Engineer: The target is a bacterial secondary thiamine-phosphate synthase enzyme. Its site spans strands, loops and a helix, and the design is an 84-residue minibinder.

Target: MKVLQEASFKTCIFTLEVDVRSAGMPEFFDITDEVQEFVKQSQVQNGFAVVFSKHTTAAIVLQENEPLLLQDMASAIERFAPRNQHYRHNDFEVRTVHMHEDECPNGHSHCQHLILGASENVPVVDGKLTLGEFQRIFMVELDDQREFRQVLIQVMGA

Starting binder: GPRPTEPTPDELAAIARASLPMPEDWDAVDASAEQRNPDSDIATVVFRPRDPDPDYSPLMRLRLVRSWEPGADFELHAVAPLPD

Analyst: Every structure and outcome here is computed by a predictive model, not measured. Each step is compared with the reference, the best design so far.

Engineer: Does the E75L variant hold on to the target more tightly?

Analyst: Seemingly not; its predicted grip loosens. Binder Glu75 sits near the like-charged target Asp33, yet leucine leaves the model unsure where the binder goes. The contacts don't explain this.

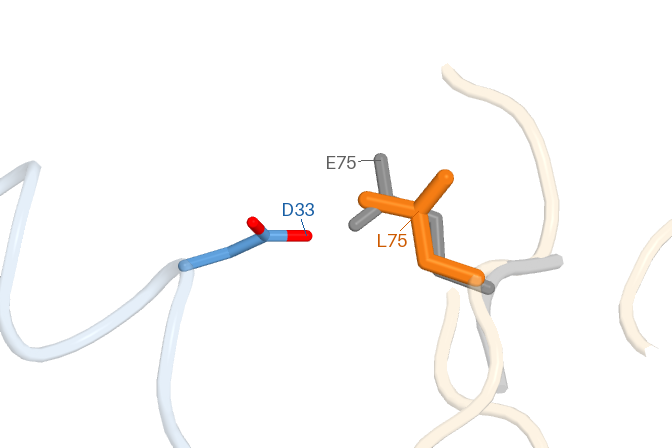
E75L beside target Asp33, with the old side chain gray, the new one orange and the target blue. Only one of the repeated predictions is pictured each time, with dashes for its possible hydrogen bonds; the text goes by what most predictions agree on, which may be fewer bonds.

Engineer: Is the A80N variant stronger than the reference, or weaker?

Analyst: Weaker, by prediction. Binder Ala80 rests against target Glu27. Asparagine gives no reliable placement, perhaps because space there is tight.

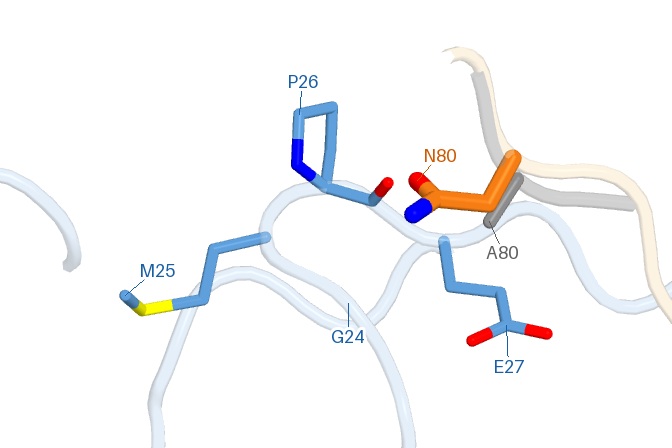
A80N with target Gly24, Met25, Pro26 and Glu27.

Engineer: Could M60K give the binder a tighter hold?

Analyst: No, a looser hold is predicted. Binder Met60 lies against Pro67, Leu70 and Gln71 of the target helix. With lysine the docking is uncertain; a charge probably suits this largely nonpolar patch poorly.

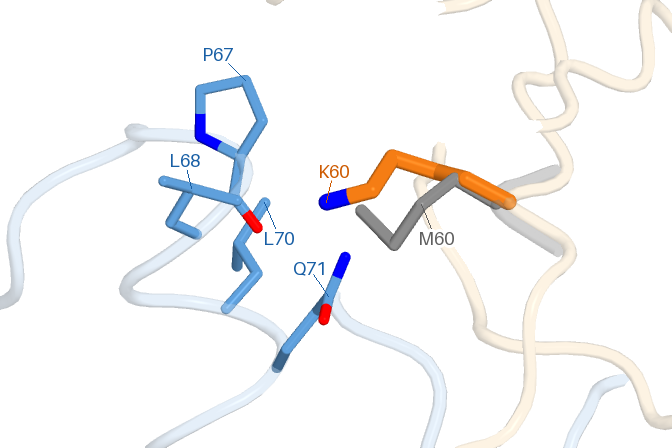
M60K laid onto the reference pose, with target Pro67, Leu70 and Gln71.

Engineer: Does R63I tighten the grip?

Analyst: Seemingly not; the modelled grip loosens. Binder Arg63 hydrogen-bonds to the target's Ser22 backbone and forms a salt bridge with its Glu27. Isoleucine's side chain can do neither, and no dependable arrangement emerges.

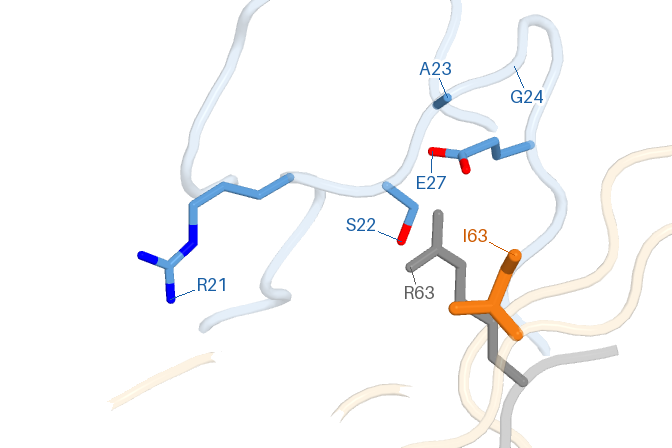
R63I with target Arg21, Ser22 and Glu27.

Engineer: Which better describes the A78S variant, stronger or weaker?

Analyst: A stronger predicted binder, and the new reference. Binder Ser78 keeps alanine's packing against target Glu27 and Phe29 and adds a hydrogen bond to that glutamate, which plausibly helps. Elsewhere, binder Arg63 loses its salt bridge, and binder His77 trades a backbone hydrogen bond with target Asp30 for a bond to the target's Asp19 backbone.

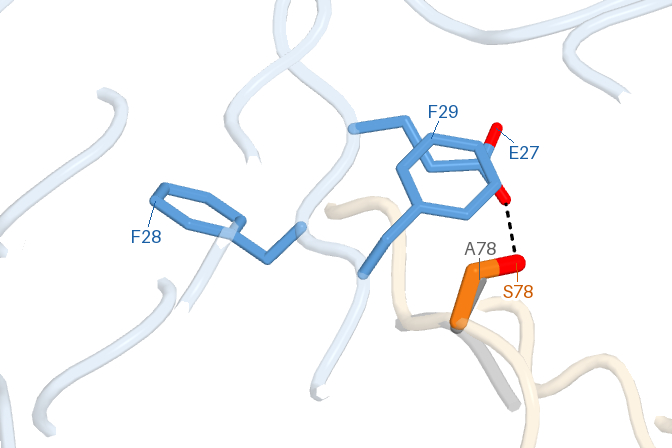
A78S with target Glu27, Phe28 and Phe29.

Engineer: Could L76P tighten the hold?

Analyst: No, the computed hold is far looser, with no clear docking. Binder Leu76 only grazes target Asn65, but its strand pairs with the target. Proline lacks a backbone NH and may distort that strand.

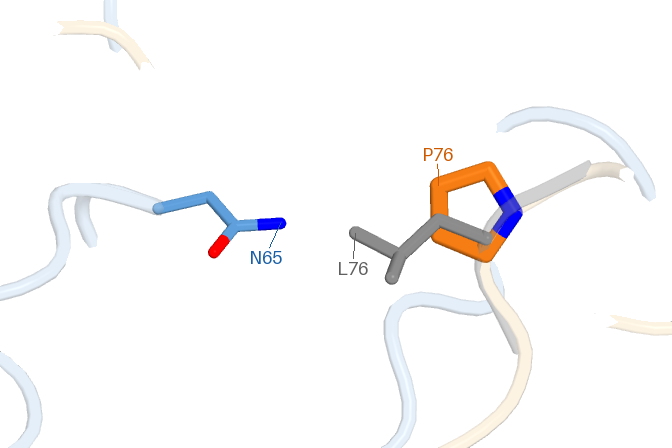
L76P laid onto the reference pose, with target Asn65.

Engineer: Does the S78Y variant hold on more tightly?

Analyst: Seemingly not; its predicted grip loosens sharply, and its position is uncertain. Tyrosine's ring is probably too large for the space binder Ser78 fills against target Glu27 and Phe29.

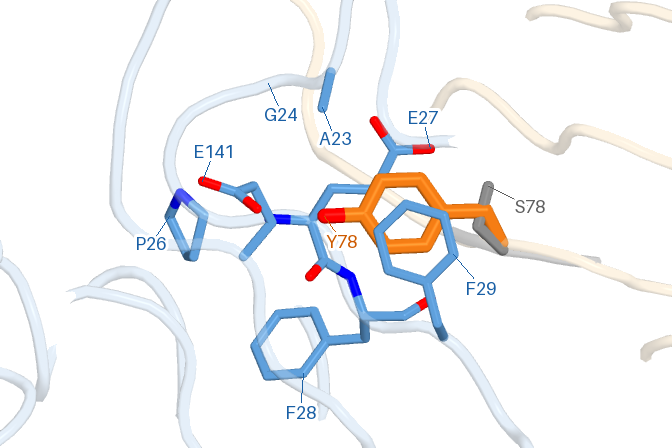
S78Y laid onto the reference pose, with target Glu27, Phe29 and their neighbours.

Engineer: Does R36H make a stronger binder or a weaker one?

Analyst: A weaker one, in the model. Binder Arg36 forms a salt bridge with target Asp19, though near the positive target Arg21. Histidine still touches the aspartate and hydrogen-bonds to it, so the charge pair seems worth the nearby repulsion.

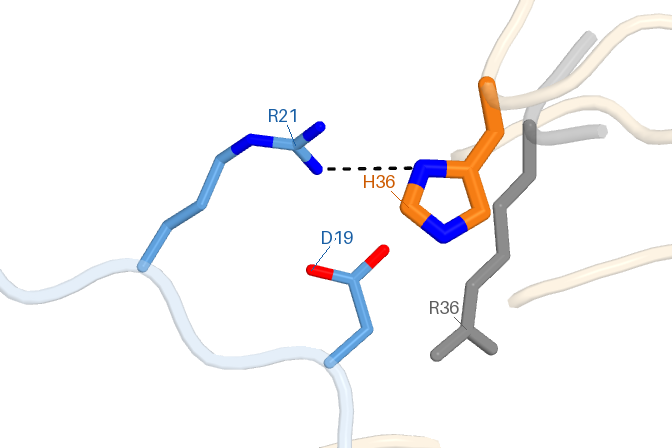
R36H with target Asp19 and Arg21.

Engineer: Could S78N give a tighter hold?

Analyst: No, a much looser one is expected, with no trustworthy placement. Asparagine can form hydrogen bonds, as binder Ser78 does with target Glu27, but it is larger. As with tyrosine, size looks like the obstacle.

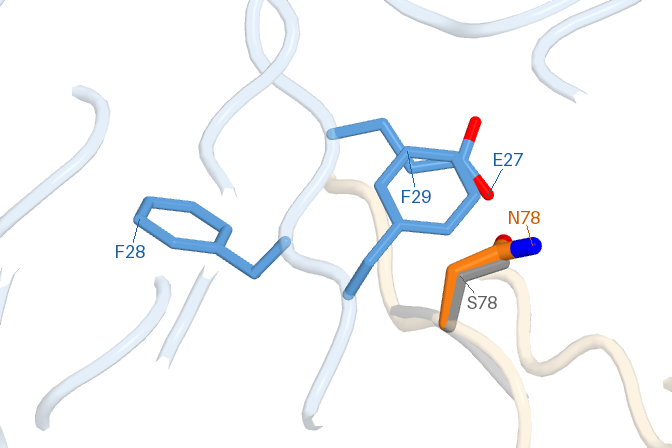
S78N laid onto the reference pose, with target Glu27, Phe28 and Phe29.

Engineer: Does the M60L variant grip more tightly?

Analyst: Seemingly not; its predicted grip stays similar, so methionine stays. Leucine touches target Pro67 but no longer Leu70 or Gln71, and binder Pro81 also loses target Gln71. Binder Tyr56 gains contact with target Asp72 and Ser75, hydrogen-bonding to the former, which may compensate.

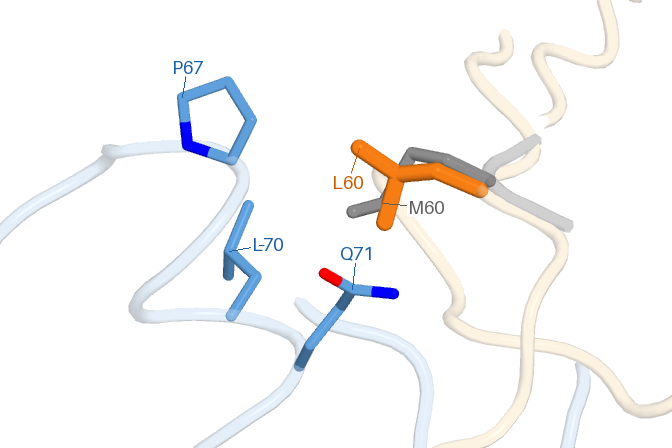
M60L with target Pro67, Leu70 and Gln71.

Engineer: Is the V79I variant stronger or weaker?

Analyst: Far weaker, as modelled. Binder Val79 pairs backbone to backbone with target Phe28 and touches target Leu70. Isoleucine leaves the complex unresolved; its extra bulk may push the paired strands apart.

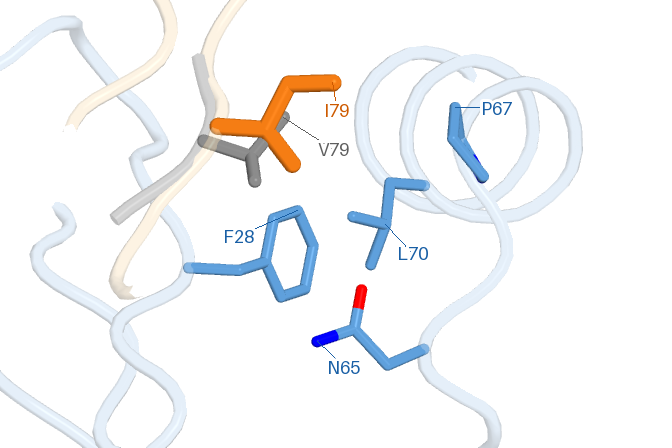
V79I with target Phe28, Asn65, Pro67 and Leu70.

Engineer: Could V79A tighten the hold?

Analyst: Yes, a tighter hold is predicted, and this becomes the reference. Binder Ala79 gives up target Leu70 but keeps the backbone bond to target Phe28. Binder Tyr56 gains target Asp72 and Ser75, while binder Met60 loses target Gln71. A smaller side chain may let the strands settle together, which also fits the isoleucine result.

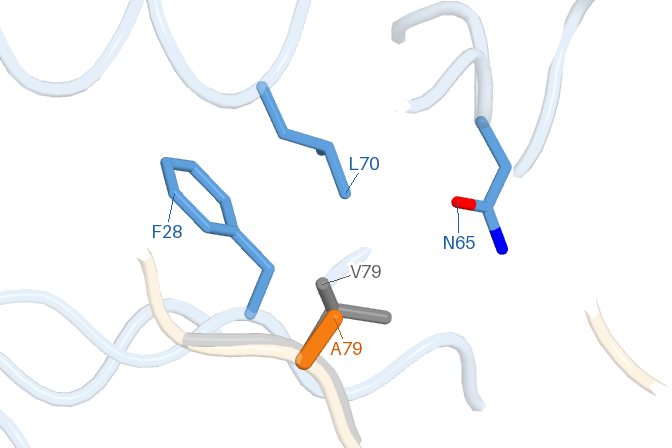
V79A with target Phe28, Asn65 and Leu70.

Engineer: Does the P23V variant hold on more firmly?

Analyst: Seemingly not; its computed grip loosens greatly, and the docking becomes doubtful. Binder Pro23 leans on target Leu68, and its rigid ring may shape the binder loop in a way valine cannot.

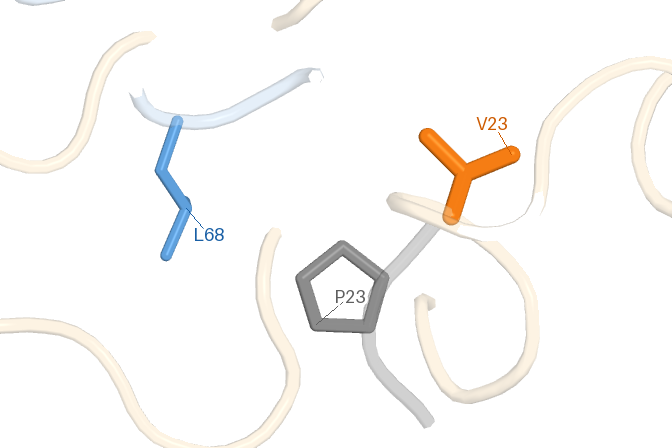
P23V laid onto the reference pose, with target Leu68.

Engineer: Which describes the L20Y variant, stronger or weaker?

Analyst: Stronger, by prediction, so the substitution joins the reference. Binder Leu20 touches target Pro67; tyrosine keeps that contact and also packs against and hydrogen-bonds to target Asn65. Its longer reach and polar tip apparently outweigh the contacts lost between binder Met22 and target Pro67, and between binder Pro23 and target Leu68.

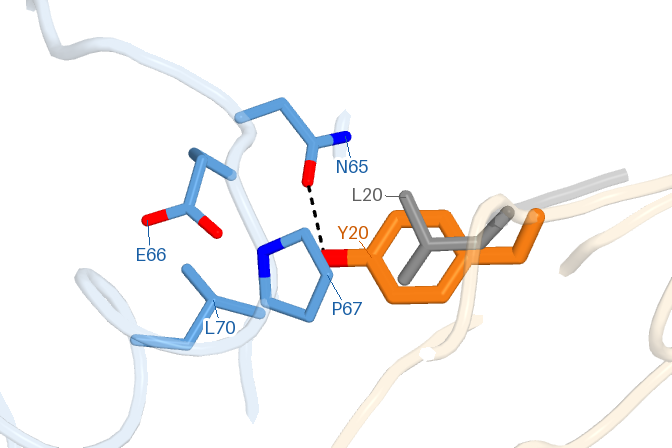
L20Y with target Asn65, Glu66, Pro67 and Leu70.

Engineer: Could M60L give this reference a tighter hold?

Analyst: No, the modelled hold is looser. Leucine again keeps target Pro67 and loses Leu70, while the backbone hydrogen bond to target Gln71 shifts from binder Ser57 to Leu59. This time binder Tyr56 gains nothing, which may be why a previously neutral substitution now has a cost.

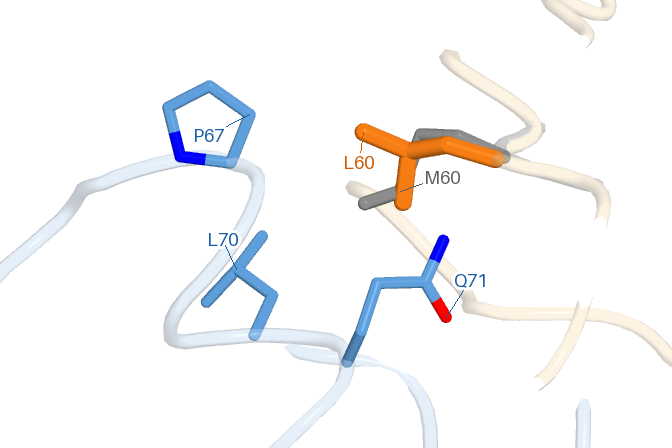
M60L with target Pro67, Leu70 and Gln71.

Engineer: Does W26K tighten the grip?

Analyst: Seemingly not; the predicted grip is far looser. Binder Trp26 lies against target Leu68 and Gln71. Slender, charged lysine probably cannot replace that broad ring, and the model cannot place the variant reliably.

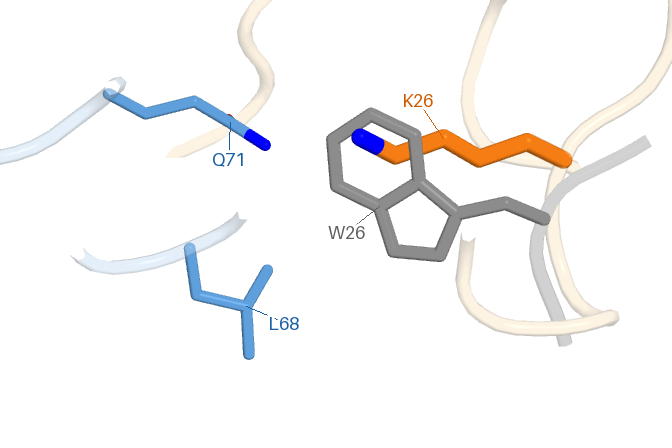
W26K with target Leu68 and Gln71.

Engineer: Is the H77R variant stronger or weaker?

Analyst: Neither; it is predicted to bind about equally, so histidine stays. Both residues hydrogen-bond to the target's Asp19 backbone and rest against its Phe29, apparently doing the same job.

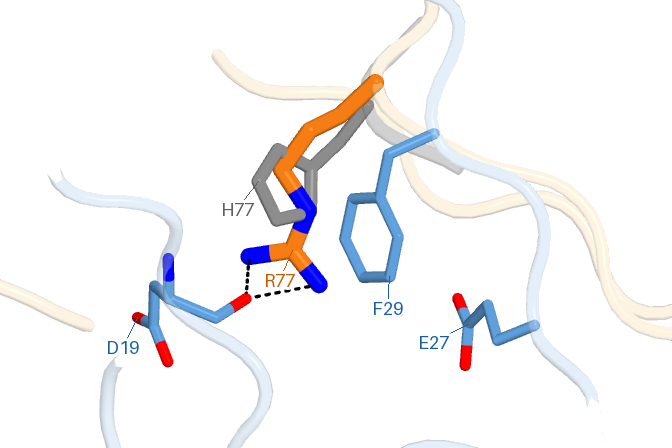
H77R with target Asp19, Glu27 and Phe29.

Engineer: Which design is best overall?

Analyst: The one carrying A78S, V79A and L20Y. It is predicted to bind far better than the start, with a confidently modelled interface.

Its sequence: GPRPTEPTPDELAAIARASYPMPEDWDAVDASAEQRNPDSDIATVVFRPRDPDPDYSPLMRLRLVRSWEPGADFELHSAAPLPD

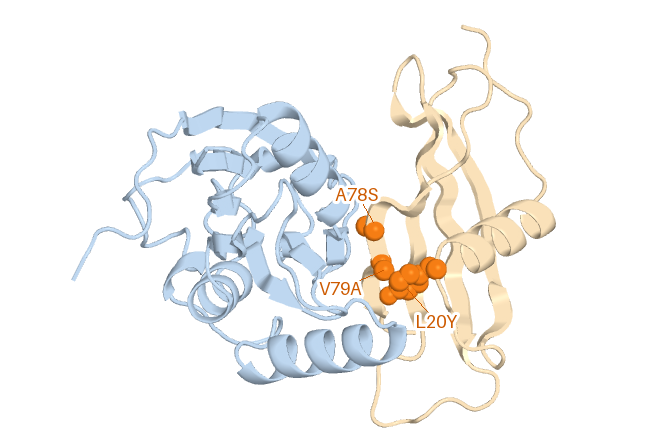
The whole complex, target pale blue and binder pale orange, with the side chains from L20Y, A78S and V79A as orange spheres.

Engineer: What does this target want from a binder?

Analyst: The predictions favor a binder strand that pairs with target Phe28 and carries small side chains: serine at 78, bonding to target Glu27, and alanine at 79 and 80. Histidine or arginine serves at binder position 77.

Against the target helix, they favor the binder's large nonpolar Met60 and Trp26, with proline at 23 and a tyrosine at 20 that reaches target Asn65. Toward target Asp19 and the target's Ser22 loop, they favor arginine at binder positions 36 and 63.

In the binder, they argue against larger side chains at 78 to 80, proline at 76, lysine at 26 or 60, valine at 23 and leucine at 75. Leucine at 60 is at best neutral, depending on the rest of the design.